User: The target is a sugar phosphate isomerase from Actinomycetes, possibly just one domain of it.

Target sequence: MTGKGALGNGWSADEAARAKLLAGVSAAEIAELYRYGDTHEKLAILKALELEDIEQAVGSHGTALIEDAIRTNDQRLLAAALGPYATKHLSRTAFRQAVLKCVFAGVPLAAVDGLPERADDELRRMMADFAAERRAAGRSVPVDLQPYLEG

Starting minibinder: MIRVIVEFEDKDGNILRIEVDENSVPLKPGLSKEERKRKIILAMVKQISYYRPSSDTLVSVEIEED

Predicted complex (target, then binder):
């Protein structure tokens, strides 16, 4: 258990410890812990989803955890939900909607894993519609949206 | 007896050891060994949430069984 490797970079020590422990429990128990957990427990679970052991432990339930996190207004949970696990497992429709929620909520788009590769024509059109609505209302358009508005 | 141990090291080299065992966790009678282990693991996951080691390093996570 070093602070380097899969669990060291960008993780607090408590998050790394929880990730190692979670590989030993069932998917239903992880989901229950998430549902009733505080924000730190939820973040630890969401960050851990990129680890193969945790991905396997949650099985088919992992997308429900991501979708629950996306439904919140907490920027940290939204950003943590849109890591490599979401890139691999979230449907295109759900991904597009989650990205737009990031734009609305002020989550930096750099936090969304794989966005340059996954911003298809439909997502870009949805972003353009959002920008047009903001301009029509006299509001600014987030600067990190600009690369996606021109293709 | 099932026991879960987590150790953190602070920037000064001091070790914080957190331990949860079957005596600290309310367990129903009749649970299998694996079910008991999972409940004790979950109790440790929750107990770590009260610990905020911004500069600490994870030293070890161990699960001990009799």
């Amino acid at each position: 258990m070093t602070g380097k490797g899969a669990l060291g970079n960008g993780w607090s020590a408590d998050e790394a410890a929880r990730a190692k422990l979670l590989a030993g429990v069932s998917a239903a128990e992880i989901a229950e812990l998430y549902r009733y957990g505080d924000t730190h427990e939820k973040l630890a679970i969401l960050k851990a989803l990129e680890l193969e052991d945790i991905e396997q432990a949650v099985g088919s339930h992992g997308t429900a955890l991501i979708e629950d996190a996306i439904r919140t207004n907490d920027q940290r949970l939204l950003a943590a939900a849109l890591g490599p696990y979401a890139t691999k497992h979230l449907s295109r429709t759900a991904f597009r909607q989650a990205v737009l929620k990031c734009v609305f909520a002020g989550v930096p788009l750099a936090a969304v894993d794989g966005l340059p590769e996954r911003a298809d024509d439909e997502l870009r059109r949805m972003m353009a519609d959002f920008a047009a609505e903001r301009r029509a209302a006299g509001r600014s358009v987030p600067v990190d949206l600009q690369p996606y508005l021109e293709g | 007896m099932i026991r879960v141990i987590v150790e953190f090291e602070d920037k000064d080299g001091n070790i914080l050891r957190i331990e949860v065992d079957e005596n600290s966790v309310p367990l129903k009678p009749g649970l299998s060994k694996e079910e008991r282990k999972r409940k004790i693991i979950l109790a440790m996951v929750k107990q770590i949430s009260y610990y905020r080691p911004s500069s600490d390093t994870l030293v070890s996570v161990e699960i001990e069984e009799d």

Model: Every structure and outcome here is a computed prediction, and none draws on binding measurements.

User: The first candidate carries V4→L/F8→L in the binder's first strand. What happens?

Model: The modelled interface deteriorates, so the starting sequence remains the best design so far. L4 reaches the target's L21 better than valine does. However, F8 lies across the target's A13, D14 and A17, and L8 keeps only A13. A broad ring may cover this alanine-rich surface better, though the two mutations are not separated.

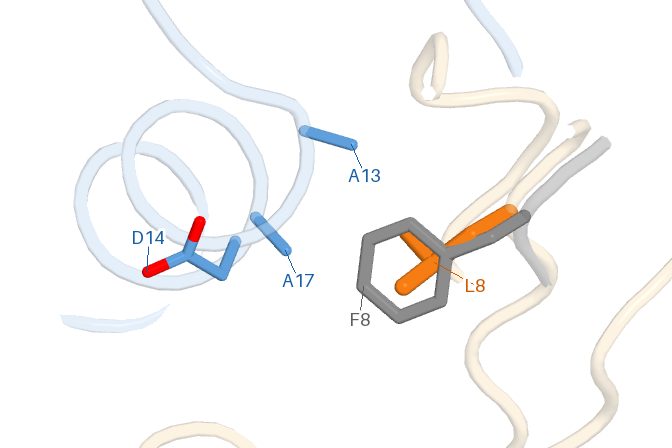
F8→L beside the target's A13, D14 and A17, with the old side chain gray, the new one orange and the target's residues blue. These views use one predicted model apiece and draw its polar contacts as dashes; a bond that most other predictions lack is treated as absent in the text.

User: What about L42→I/D56→M, in the binder's first helix and a loop?

Model: This pair improves the modelled interface and is carried forward. I42 keeps leucine's contacts with the target's E29 and L33 but loses V25, while position 56 only grazes the target's A13 either way. These contacts don't explain the gain, and neither mutation can take sole credit.

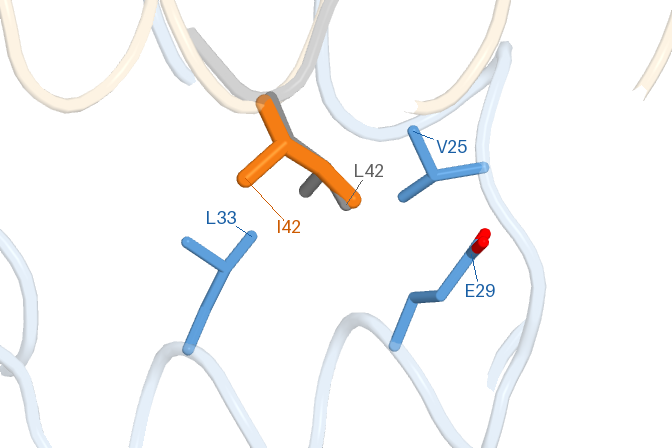
L42→I with the target's V25, E29 and L33.

User: How does S24→Q/K46→R compare with that design?

Model: The modelled interface deteriorates, and both mutations are dropped. Binder loop position 24 has no lasting contact with the target as either residue. On the helix, K46 skims the target's L33 and E41, whereas R46 rests against L33. Nothing in these contacts accounts for the decline.

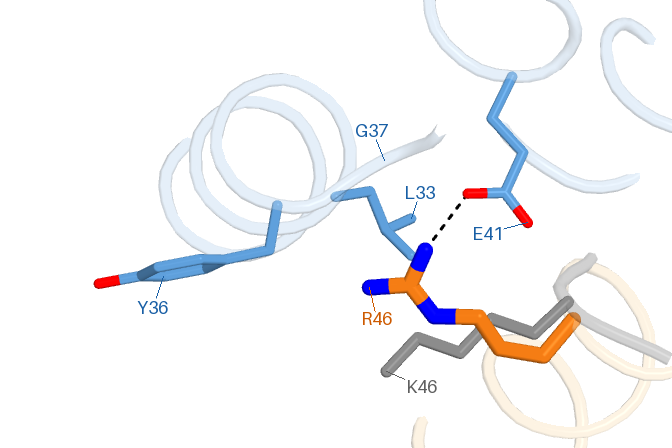
K46→R near the target's L33, Y36, G37 and E41.

User: And V6→W, in the first strand?

Model: There is a large deterioration in the modelled interface, and valine stays. V6 only brushes the target's A17 and L21, and with tryptophan the binder cannot be placed reliably. The bulky ring probably crowds either the interface or the binder's own core.

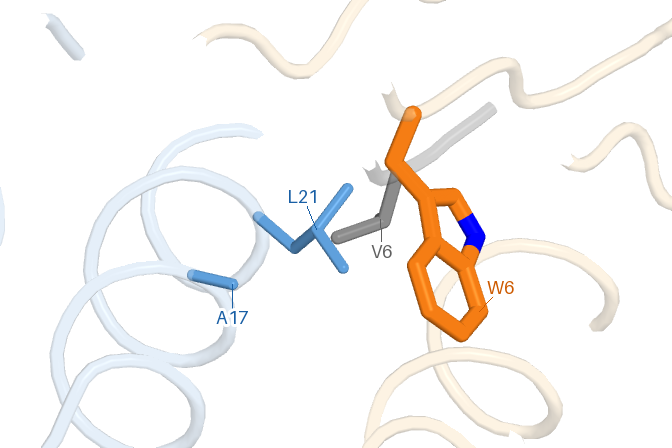
V6→W beside the target's A17 and L21.

User: What does I41→D/V45→I/L58→V do?

Model: The modelled interface deteriorates sharply, so none of these is kept. In the best design so far, the helix residue I41 sits against the target's L21, G24 and V25, and V45 against R18 and L21. L58, in the third strand, covers the target's A16, A17 and K20. The candidate has no dependable bound position. Burying aspartate's charge on a hydrophobic patch is a plausible cause, but shortening L58 could also matter.

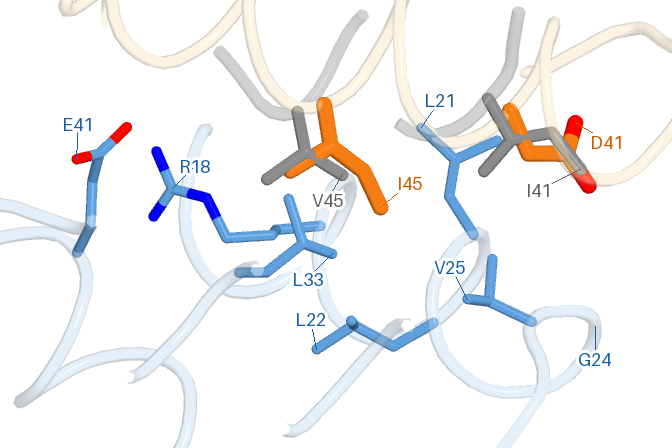
V45→I and I41→D among the target's R18, L21, L22, G24, V25, L33 and E41.

User: What if V45→I is made alone?

Model: The modelled interface is essentially unchanged, and valine is retained. Isoleucine preserves the backbone hydrogen bond to the target's R18 and the contacts with R18 and L21, and it adds L22. Since it is tolerated, the previous decline probably involves I41→D, L58→V or both.

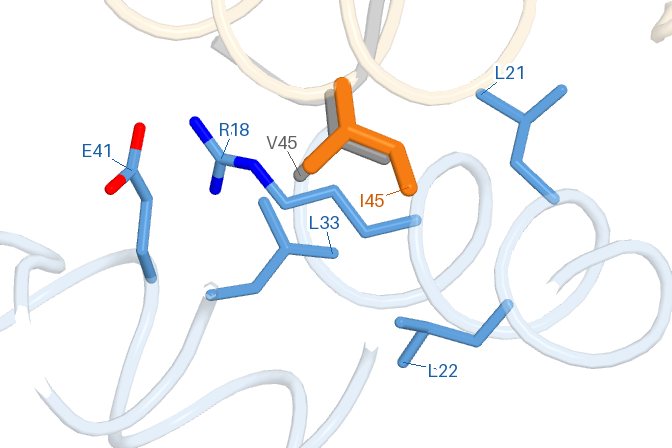
V45→I with the target's R18, L21, L22, L33 and E41.

User: How does the loop mutation P53→V fare?

Model: It improves the modelled interface and joins the best design so far. Both proline and valine lean on the target's D14, but the neighboring binder residue S54 now forms a backbone-to-backbone hydrogen bond with the target's A13. The binder's I42 also regains the target's V25. Removing proline's rigid ring may let the loop settle into a better shape.

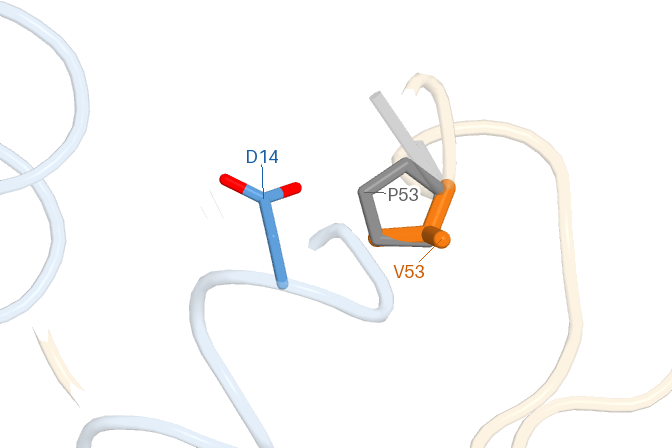
P53→V next to the target's D14.

User: What comes of I42→M/S54→A?

Model: The modelled interface holds steady, and the pair is not adopted. M42 keeps the target's E29 and L33 and trades V25 for E32. A54 still bonds to the target's A13, as expected for an interaction between backbones. Elsewhere, the binder's K46 gains a salt bridge with the target's E41, while its S49 loses a hydrogen bond to D38, changes that may offset each other.

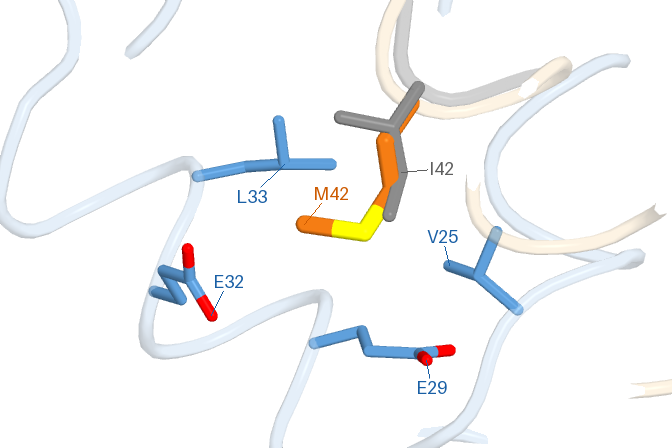
I42→M with the target's V25, E29, E32 and L33.

User: And T57→I, in the third strand?

Model: It makes no real difference to the modelled interface, so threonine stays. Both residues make only glancing contact with the target's A13, which seems to leave a more hydrophobic side chain little to gain.

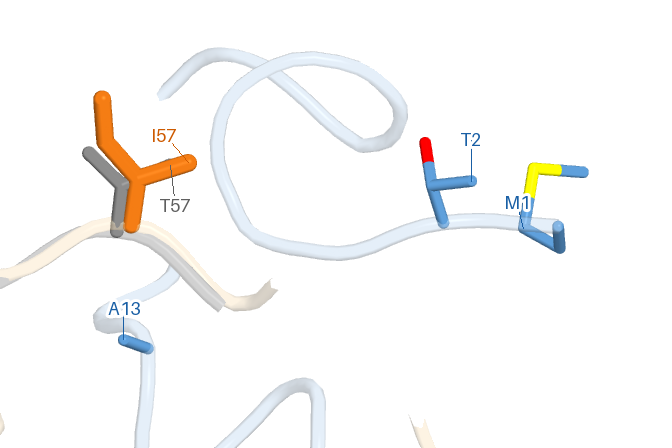
T57→I near the target's M1, T2 and A13.

User: What is the result of I41→M/M44→R/K46→M, all on the helix?

Model: The modelled interface deteriorates severely, and the candidate is set aside. Beforehand, I41 and M44 both press on the target's L21, and K46 lies against its L33. Afterwards, the prediction finds no trustworthy arrangement of the complex. A charged arginine beside L21 may be unfavorable, as may losing isoleucine's branched shape, but the effects can't be separated.

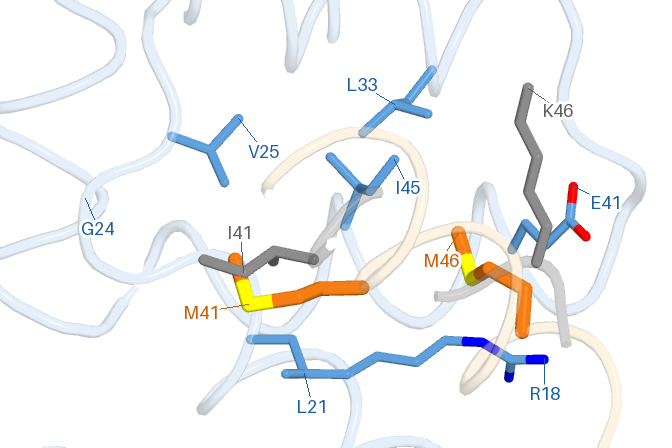
K46→M and I41→M among the target's R18, L21, G24, V25, L33, E41 and I45.

User: What about K33→R/K46→R on the same helix?

Model: The modelled interface stays about level, and neither is kept. Binder position 33 makes no consistent contact with the target as lysine or arginine. Position 46 moves from the target's L33 to a salt bridge with E41, apparently an even exchange.

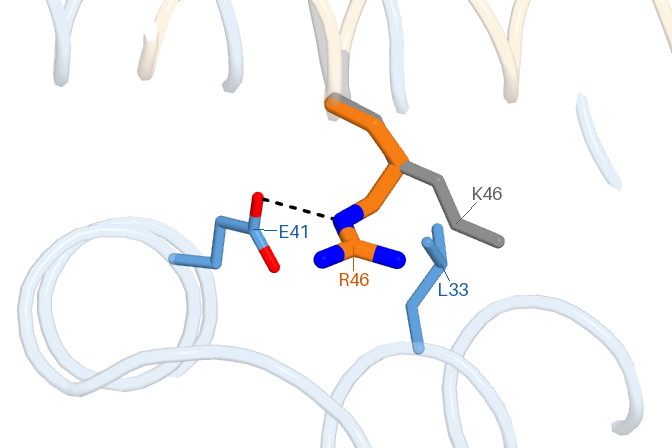
K46→R with the target's L33 and E41.

User: How does F8→L/I48→L/V53→W do?

Model: With these mutations the modelled interface deteriorates, so they are discarded. L8 loses the target's A17 and scarcely reaches A13. On the helix, L48 keeps the target's R18 but gives up D14, which W53 still touches. The binder also loses the bond from S54 to A13 and the contact from I42 to V25. Thinner coverage around the target's A13 to A17 is a likely reason, echoing the earlier candidate with F8→L.

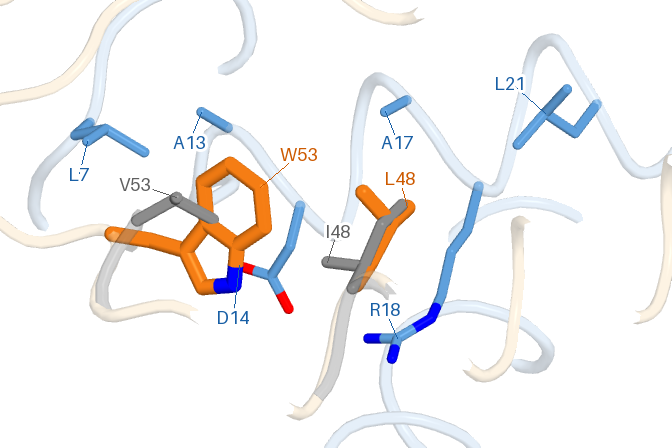
I48→L and V53→W near the target's L7, A13, D14, A17, R18 and L21.

User: What does K46→R do by itself?

Model: No appreciable change appears in the modelled interface, and lysine stays. Arginine again swaps the target's L33 for a salt bridge with E41. This suggests that S24→Q contributed to the earlier decline, although that candidate had P53 and lacked this salt bridge.

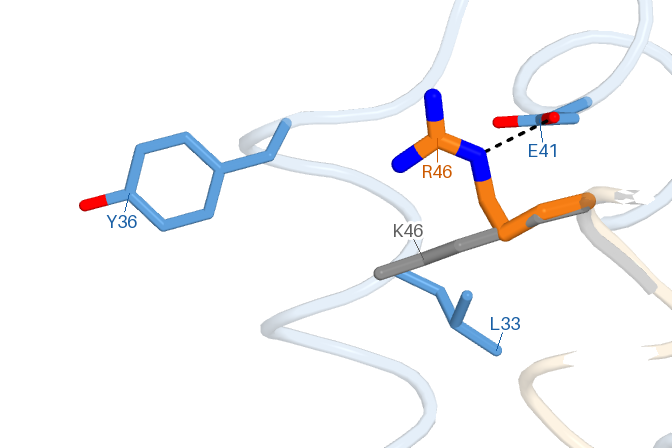
K46→R beside the target's L33, Y36 and E41.

User: And K46→L/V53→I?

Model: The modelled interface deteriorates greatly, and the best design so far stands. L46 still touches the target's L33, and I53 its D14. However, the binder's S54 loses its bond to A13 and its I42 loses V25, the interactions that arrive with V53. A bulkier loop residue or the missing positive charge near the target's E41 may be responsible, but the contacts hardly explain so large a drop.

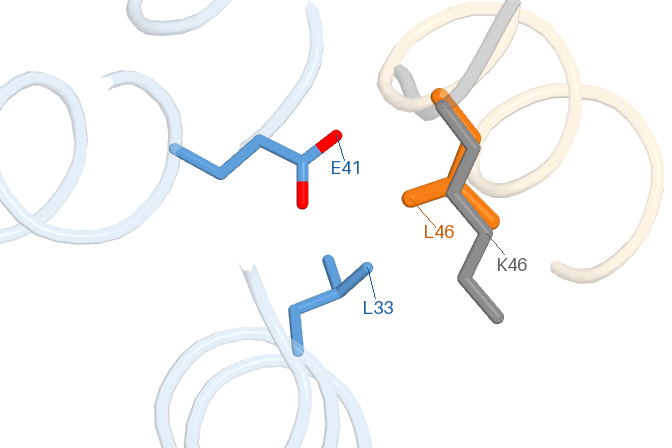
K46→L with the target's L33 and E41.

User: What happens with R38→Y/M44→T, both on the helix?

Model: A steep deterioration of the modelled interface follows, so R38 and M44 remain. Y38 spreads over the target's G24, V25, S26 and E29, but cannot form arginine's salt bridge with E29. T44 still meets the target's L21. Despite some new hydrophobic contacts elsewhere, the binder's S49 and S54 lose their hydrogen bonds to the target's D38 and A13. Losing the charge pair or shortening position 44 may shift the whole binder.

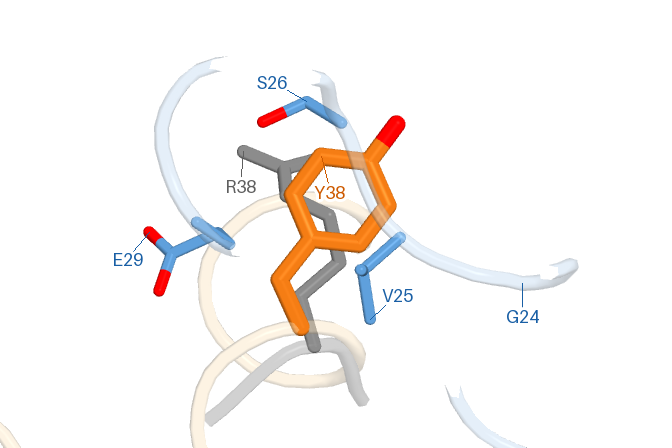
R38→Y with the target's G24, V25, S26 and E29.

User: How about V45→Y/K46→R/T57→I?

Model: The modelled interface improves, and all three enter the best design so far. Y45 keeps valine's backbone bond to the target's R18 and its contacts with R18, L21 and L33. It also reaches the target's L22, E41 and I45, and hydrogen bonds to the backbone of E41. R46 forms a salt bridge with E41, while I57 remains marginal at A13. Since K46→R and T57→I are each neutral alone, the ring filling this pocket is the likeliest cause, though it is not tested separately.

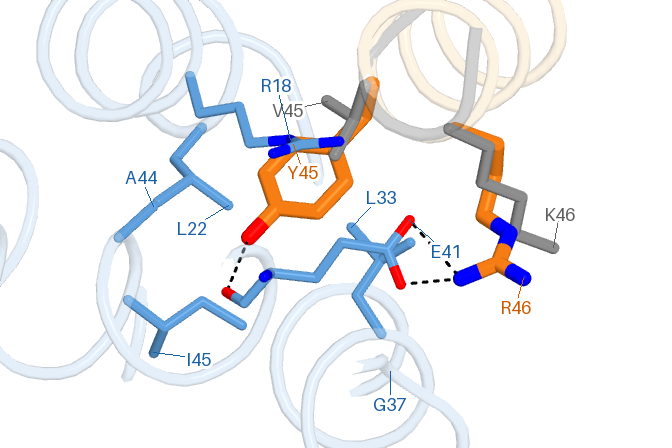
V45→Y and K46→R among the target's R18, L22, L33, G37, E41, A44 and I45.

User: What does Y45→F/R46→K do to that design?

Model: The modelled interface is much the same, so Y45 and R46 are retained. F45 holds most of the pocket contacts, losing the target's L21 and the hydrogen bond to E41. K46 makes only light contacts and no salt bridge. The aromatic ring therefore seems to matter more than either polar interaction.

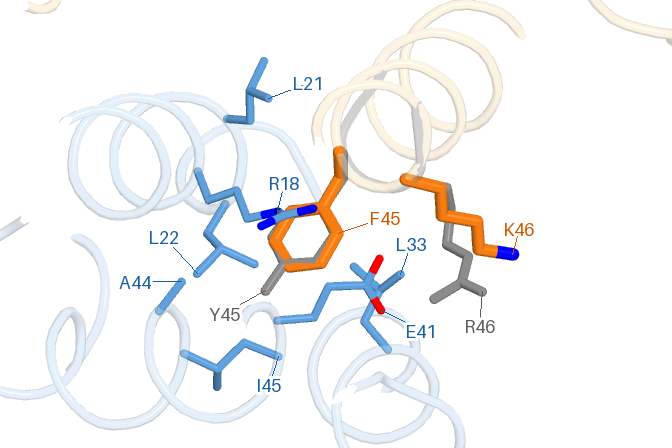
Y45→F and R46→K among the target's R18, L21, L22, L33, E41, A44 and I45.

User: Which design is best overall, and what does this target want from a binder?

Model: The best carries L42→I/V45→Y/K46→R/P53→V/D56→M/T57→I. Its modelled interface is greatly improved over the start and is predicted with confidence.

Final sequence: MIRVIVEFEDKDGNILRIEVDENSVPLKPGLSKEERKRKIIIAMYRQISYYRVSSMILVSVEIEED

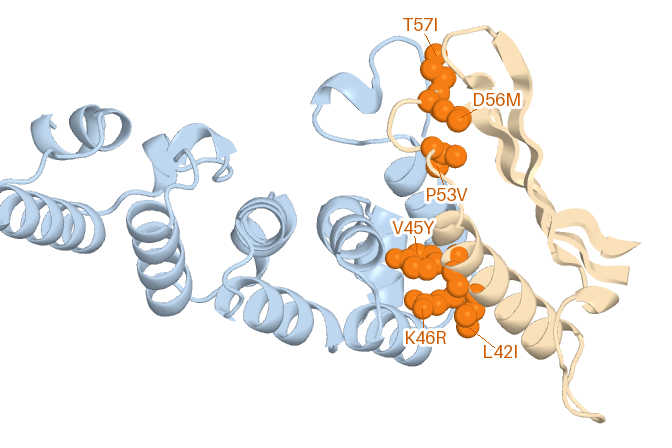
The whole final complex, with the target pale blue, the binder pale orange and the side chains that differ from the start as orange spheres.

The predictions favor a hydrophobic helix face, with the binder's I41, I42 and M44 covering the target's L21, V25 and L33. At binder position 45 they favor an aromatic ring, tyrosine or phenylalanine, reaching toward the target's L22, L33 and I45. The binder's F8, I48, L58 and V61 cover the target helix from A13 to L21, and valine at 53 suits a loop whose backbone bonds to A13.

Around this core, the favored design pairs the binder's R38 with the target's E29, and its S49 with the target's R18, D38 and E41. Either lysine or arginine serves at binder position 46, near E41, while positions 54 and 57 tolerate the substitutions tried.

The predictions disfavor tryptophan at binder position 6. They also argue against charges at 41 or 44, leucine at 8, residues larger than valine at 53, and losing the positive charge at 38 or 46, although those warnings rest on candidates with several mutations at once.